Mutating a minibinder against a bacterial transcriptional regulator

Our target was a bacterial transcriptional regulator, possibly a single domain of it.

Target sequence: MATEIQTAQDIWPQLSSIVFVPRTERGYQQLSTLREELIALIGESENHPLISLMEVVETLIEKYESEQESAEREDWYALSMQ

Starting binder: SGEDDADIARLTRILRRLAKRLPKEDVAPAMKLDRQATIVLVKVRKAGGGEREALEKKLRGLRKEFKASAKALVRRVFAIEAAQ

In silico complex, binder last:
């Protein structure tokens, strides 16, 4: 326990600048760019150590998107028919 | 263009939502196309000259395939809901 909380105190101030819960469009776009860079860095590797970071970033992105969801399902359909 | 990028972003968000509602094997082809397009996009940002032009052409092709695949999934979800 002491090891985990001490590690968090040591690492989080730097890490939180790139991995965070997005609360604004700016933060969401920052995470989206990070996802793109991670995808390119990982390439086709199945065991790259940053795959787990990519999964975390994707989870954060999905959370923001679900909170922004509108009841505009007909707009989704119209877009699909274009 | 910027309008095509917005359409891609919107379809990608929709696809992530659909992945929760459809079998993973059904969404996998569109997800793979998104991943492949993303790899090329990052390369475009670093390239210049003729290499960049070739990569941009590849990106446009992958995005065309992605759009078709993602839109087909959206239409399938609406067809399923209409049958219920």
């Amino acid at each position: 326990m002491a090891t985990e909380i001490q590690t968090a105190q040591d690492i989080w101030p730097q890490l939180s600048s790139i991995v965070f819960v997005p609360r604004t469009e700016r933060g969401y776009q920052q995470l989206s760019t990070l996802r793109e860079e991670l995808i390119a860095l990982i390439g086709e590797s199945e065991n790259h150590p940053l795959i787990s970071l990519m999964e975390v970033v994707e989870t954060l992105i999905e959370k923001y998107e679900s909170e922004q969801e509108s009841a505009e399902r007909e707009d989704w359909y119209a877009l699909s028919m274009q | 263009s910027g309008e095509d990028d917005a359409d891609i972003a919107r379809l990608t968000r929709i696809l992530r939502r659909l992945a929760k509602r459809l079998p993973k094997e059904d969404v996998a082809p569109a997800m793979k196309l998104d991943r492949q397009a993303t790899i090329v996009l990052v390369k475009v940002r670093k390239a210049g000259g003729g290499e960049r032009e070739a990569l941009e052409k590849k990106l446009r092709g992958l995005r065309k395939e992605f759009k078709a695949s993602a839109k087909a999934l959206v239409r399938r979800v609406f067809a399923i809901e209409a049958a219920q």

All the structures and effects on binding described here came from computation, not from experiment.

We began with Ile39Lys, in the binder's second helix, where the isoleucine rested against the target's own Ile39. The result was a predicted loss. Lysine kept that contact, hydrogen-bonded to the backbone of target Gly43 and formed a salt bridge with target Glu44. Those polar gains apparently could not replace a branched, hydrophobic partner for the target's isoleucine.

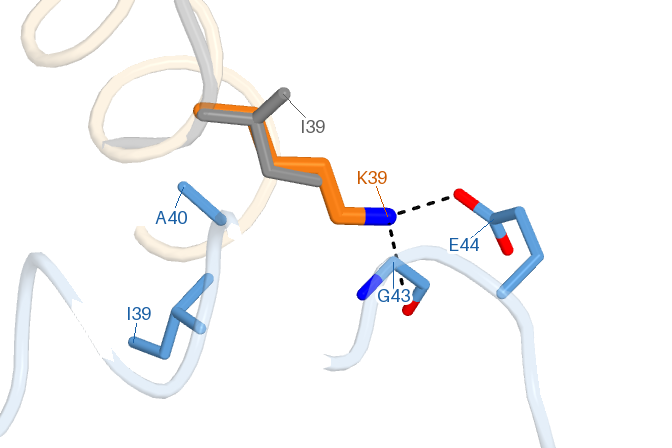
Binder Ile39Lys near target Ile39, Gly43 and Glu44, with the old side chain gray, the new one orange and target residues blue. Each close-up shows one of several predicted models, with close polar atoms joined by dashes; the text goes by what most predictions agree on, which may be fewer bonds.

The next trial paired Arg17His with Val42Leu. Arg17, in the first helix, lay against target Trp76 and made a salt bridge with Glu69, while Val42, in the second, touched target Glu36 and Ala40. Together they were predicted to weaken binding greatly. No reliable binding pose emerged, and we could not assign the effect to either mutation.

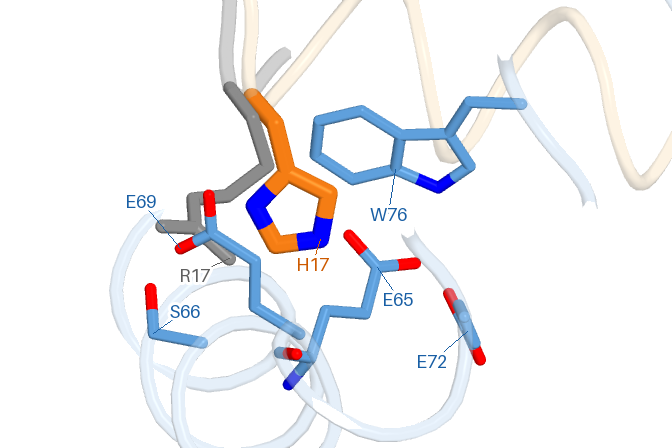
Binder Arg17His with target Glu69, Glu72 and Trp76.

Leu41Ile changed a second-helix residue that only grazed target Glu36. It was computed to be favorable, and this design became the parent sequence. The isoleucine had no persistent target contact, but binder Ile14 now reached target Asp75 and Leu79, and binder Arg17 reached Glu72, while a few other contacts lapsed. The effect may have been indirect, through how the helices sat.

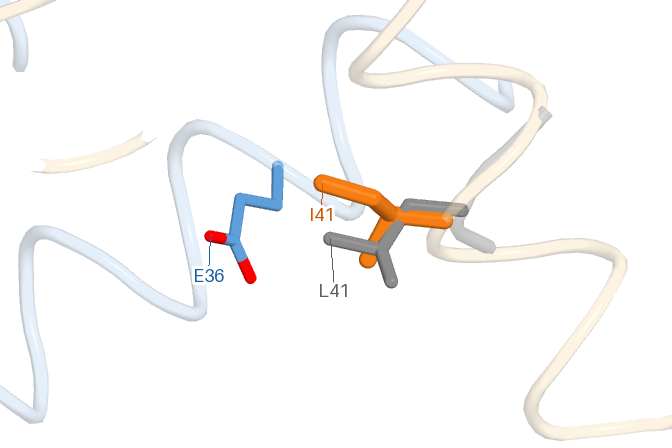
Binder Leu41Ile with target Glu36.

Thr38Ser removed a methyl group from a second-helix residue nestled against target Glu36 and Ile39. A large predicted loss followed. Serine touched the same residues, but binder Ile14 lost target Asp75 and Leu79, and binder Leu18 lost Trp76. Threonine's branched shape may have helped seat the whole binder.

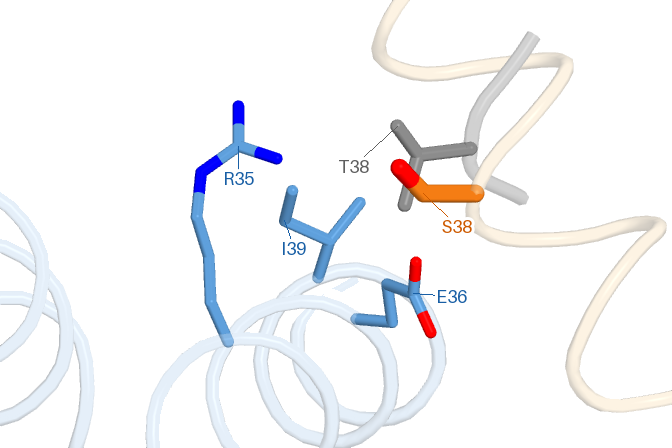
Binder Thr38Ser with target Arg35, Glu36 and Ile39.

Then came Asp34Phe with Val42His, both in the second helix. Asp34 formed a salt bridge with target Arg35, and Val42 sat against target Glu36 and Ala40. The pair was computed to be highly unfavorable, and the complex could not be modelled with confidence. Losing the charge pair or crowding the valine's site could each have contributed.

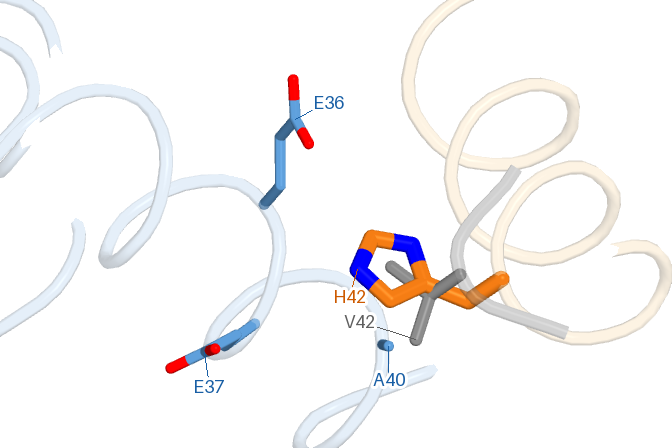
Binder Val42His with target Glu36, Glu37 and Ala40.

In the third helix, Glu81Arg reversed the charge of a residue that made a salt bridge with target Arg73. This was predicted to weaken binding sharply. The new arginine found no lasting partner, and binder Ile14 again lost target Asp75 and Leu79. Most likely, an attraction to Arg73 had turned into a repulsion.

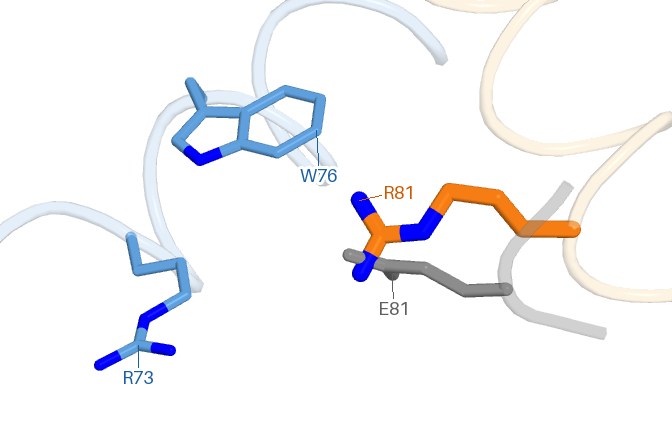
Binder Glu81Arg with target Arg73 and Trp76.

Ile39Glu took us back to the binder isoleucine facing target Ile39. The predicted loss was large, and no dependable pose remained. As with lysine, a charge seemed a poor replacement for hydrophobic packing, and a negative one may have been worse because target Glu44 was nearby.

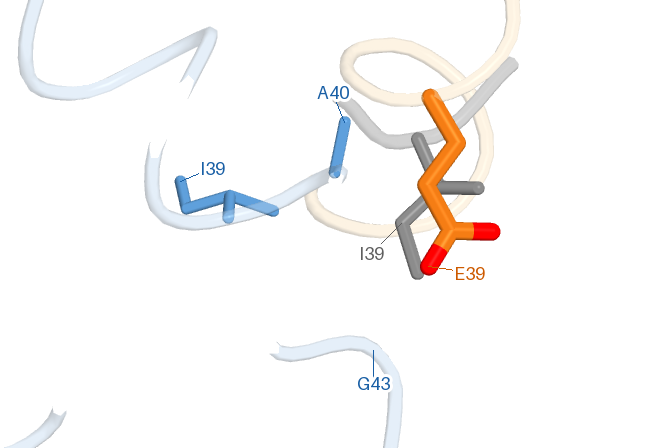
Binder Ile39Glu with target Ile39, Ala40 and Gly43.

Arg16Gln altered a first-helix arginine that lay along target Ile61, Glu62 and Glu65, forming a salt bridge with Glu65 but also sitting near the positive Arg35. The mutation was computed to be strongly unfavorable. With no trustworthy pose to inspect, we could only infer that pairing with this acidic patch outweighed any repulsion from target Arg35.

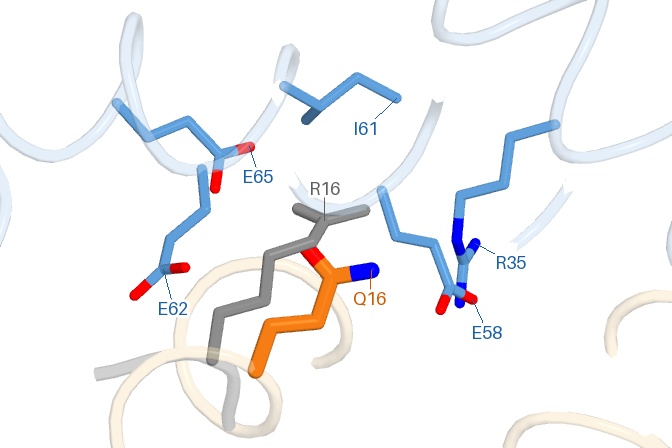
Binder Arg16Gln with target Arg35, Ile61, Glu62 and Glu65.

Also in the first helix, Ile14Thr replaced a residue packed against target Asp75, Trp76 and Leu79. It brought a large predicted loss. Threonine held no steady contact, and binder Arg17 came away from Trp76. The smaller, more polar side chain probably could not cover this largely hydrophobic surface.

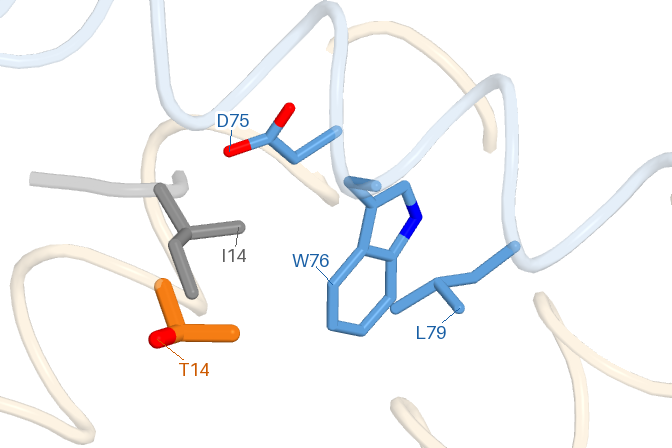
Binder Ile14Thr with target Asp75, Trp76 and Leu79.

Lys71Asn shortened a third-helix residue that ran along target Leu79 and Ser80 and hydrogen-bonded to the backbone of Gln82. Binding was predicted to weaken considerably. Asparagine merely brushed Leu79 and Gln82, and the hydrogen bond was gone. Although polar, it presumably lacked the reach.

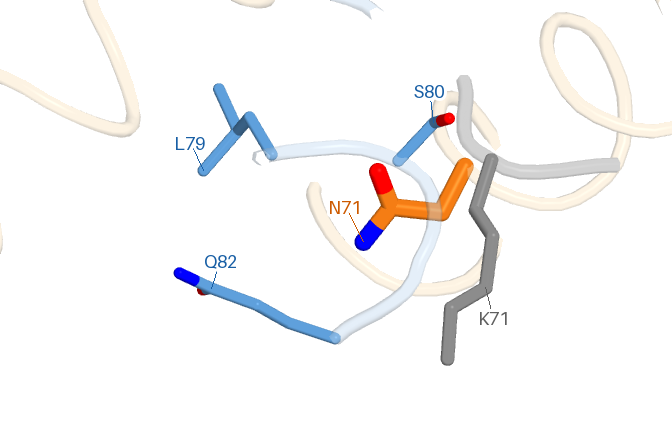
Binder Lys71Asn with target Leu79, Ser80 and Gln82.

Asp34Glu lengthened the second-helix acid paired with target Arg35. This gave a predicted gain and was carried into the parent sequence. Glutamate kept the salt bridge, and binder Lys67 picked up a contact with target Gln82. The extra methylene may have let the charges meet in a more comfortable geometry.

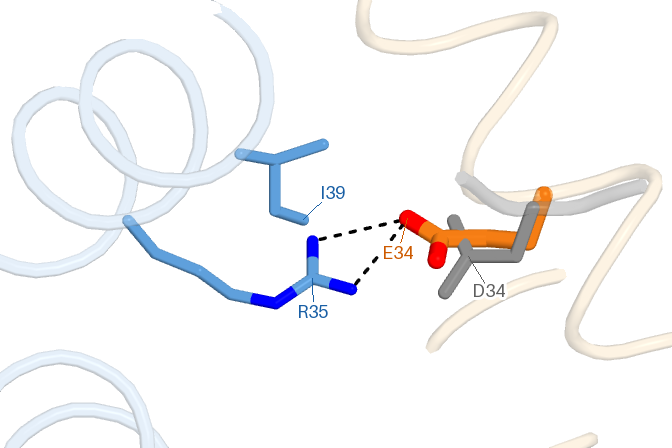
Binder Asp34Glu with target Arg35 and Ile39.

Val74Leu enlarged a third-helix residue that leaned on target Trp76. It was computed to be unfavorable. Leucine kept Trp76 and added Ser80, but binder Leu18 lost Trp76 and binder Ile14 lost Leu79. The extra bulk may have nudged the first helix off the target.

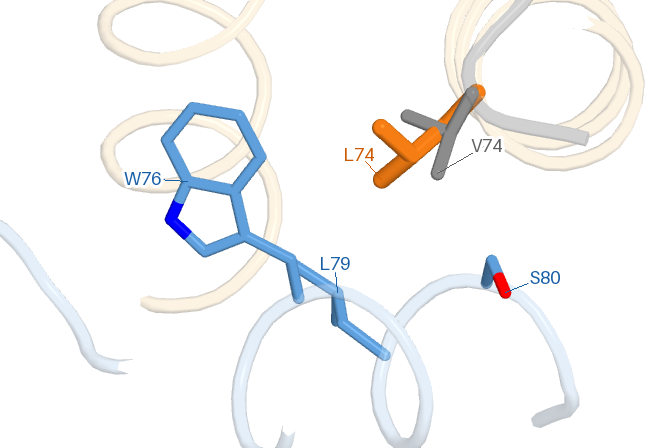
Binder Val74Leu with target Trp76, Leu79 and Ser80.

Asp7Glu and Arg17Gln were tried together. In the first helix, Asp7 had no regular target contact, while Arg17 touched target Trp76 and now made its salt bridge with Glu72. The pair was predicted to strengthen binding, and both mutations joined the parent sequence. Glu7 stayed out of contact. Gln17 still lay against Glu72 and Trp76, trading the salt bridge for a hydrogen bond to the tryptophan, and binder Val77 gained a contact with that same residue. The glutamine was a plausible source of the gain, though neither mutation was tested alone.

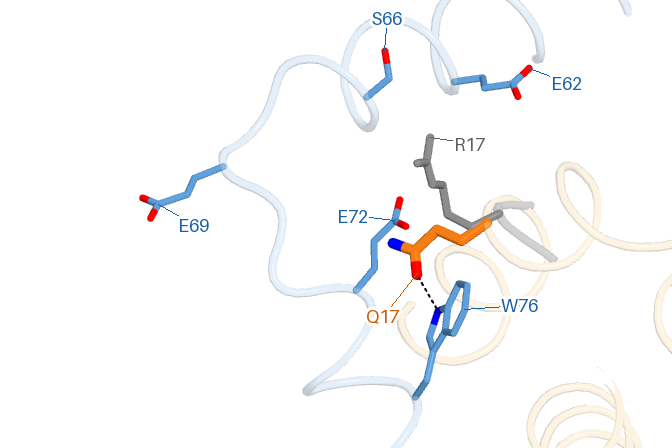
Binder Arg17Gln with target Glu72 and Trp76.

Val42Leu returned, this time with Arg45Val. In the second helix, Val42 touched target Glu36 and Ala40, and Arg45 formed a salt bridge with Glu36. The outcome was a predicted loss. Leucine kept only Glu36, and Val45 made no stable contact. Either the missing Ala40 contact or the broken salt bridge could have been responsible.

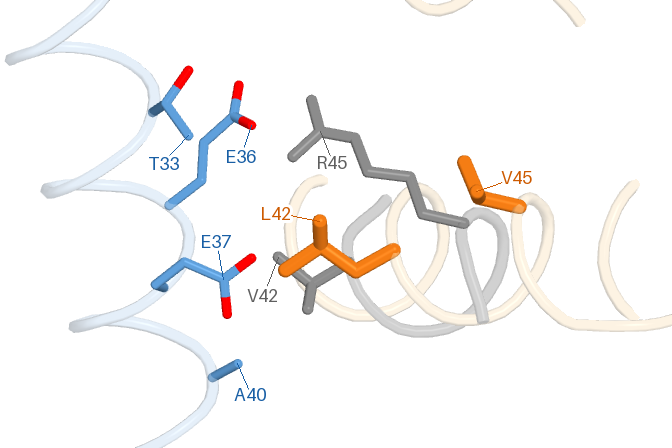
Binder Val42Leu and Arg45Val with target Glu36, Glu37 and Ala40.

Arg21Trp replaced a first-helix arginine that paired with target Glu72 and touched Trp76, close to the like charge of Arg73. The computed effect was highly unfavorable. Tryptophan never settled against the target, and binder Ile14 lost Asp75 and Leu79. A rigid, neutral ring apparently could not stand in for a flexible, charged chain.

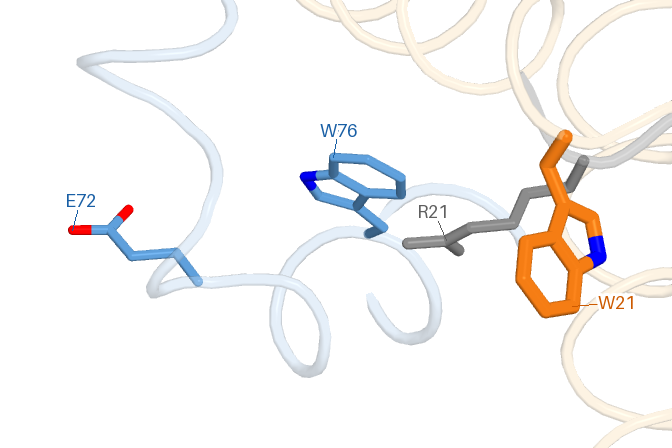
Binder Arg21Trp with target Glu72 and Trp76.

Next we had Arg10Met with Glu81Ser. Arg10, in the first helix, hydrogen-bonded to target Gln82, and Glu81, in the third, paired with target Arg73. The combination was predicted to weaken binding. Methionine packed against target Asp75 and Leu79, but serine lost touch with the target, and binder Gln17 and Arg21 left Trp76. Loss of the Arg73 salt bridge would fit with the Glu81Arg trial, although Met10 may also have contributed.

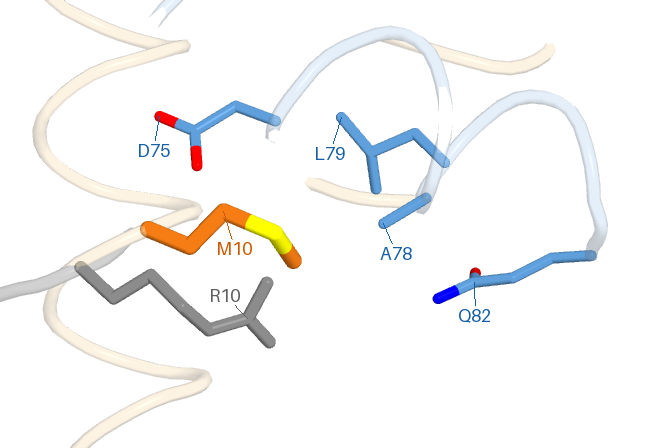
Binder Arg10Met with target Asp75, Leu79 and Gln82.

Lys71Ile revisited the third-helix lysine, which lay on target Ser80 and hydrogen-bonded to the Gln82 backbone. Here the predicted loss was large. Isoleucine only skimmed Leu79 and Gln82, and binder Lys67 lost its hold on both. Taken with asparagine, this suggested that the position needed length and a hydrogen-bond donor together.

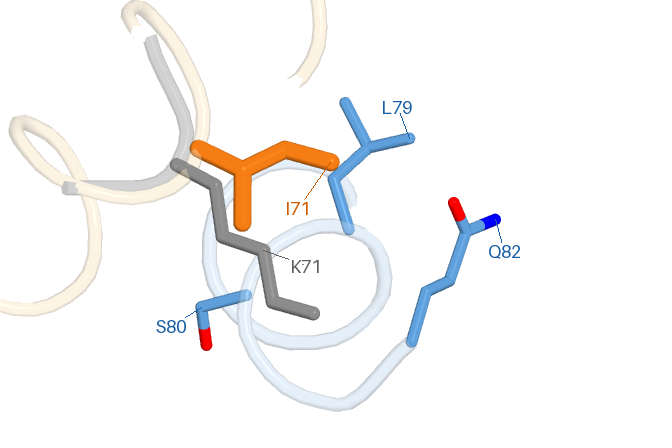
Binder Lys71Ile with target Leu79, Ser80 and Gln82.

Thr38Leu put a larger side chain in place of the second-helix threonine against target Glu36 and Ile39. It was computed to be unfavorable. Leucine kept both neighbors, so the contacts did not explain the result. Since serine had also fallen short, threonine's particular size and branching may have suited the site.

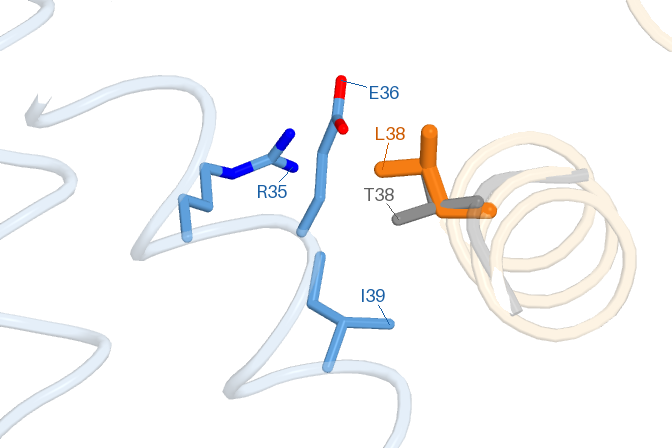
Binder Thr38Leu with target Arg35, Glu36 and Ile39.

The best design overall carried Leu41Ile, Asp34Glu, Asp7Glu and Arg17Gln. It had a confidently modelled interface and showed a large predicted gain over the starting binder.

Final binder: SGEDDAEIARLTRILRQLAKRLPKEDVAPAMKLERQATIVIVKVRKAGGGEREALEKKLRGLRKEFKASAKALVRRVFAIEAAQ

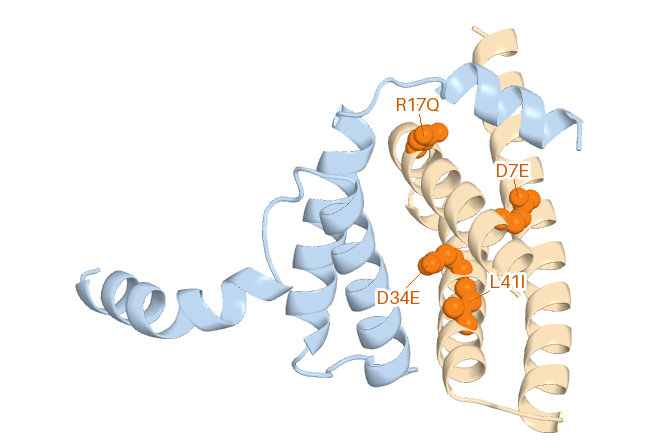
The whole final complex, with the target pale blue, the binder pale orange and the side chains that differ from the start as orange spheres.

So what did this target want? The predictions favored close-fitting cover for target Trp76 and Leu79. Binder Ile14 needed its hydrophobic bulk and position 74 did better with valine than leucine, while Leu11, Leu18, Val77 and Phe78 completed the patch. Glutamine at binder position 17, hydrogen-bonded to Trp76, was part of a favorable pair. Around target Glu36, Ile39 and Ala40, the predictions favored threonine at binder position 38, isoleucine at 39 and, less certainly, valine at 42. Just off the interface, isoleucine was preferred to leucine at 41.

They also favored matched charges: binder Arg16 with target Glu65, binder Arg21 with target Glu72, binder Glu34 with target Arg35, binder Glu81 with target Arg73 and perhaps binder Arg45 with target Glu36. Binder position 71 called for lysine's long reach to the backbone of target Gln82. The changes to avoid, by these predictions, were a charge at binder position 39, a different size at 38, a shorter side chain at 71, a smaller polar one at 14, and removing or reversing the charge at 16, 21 or 81.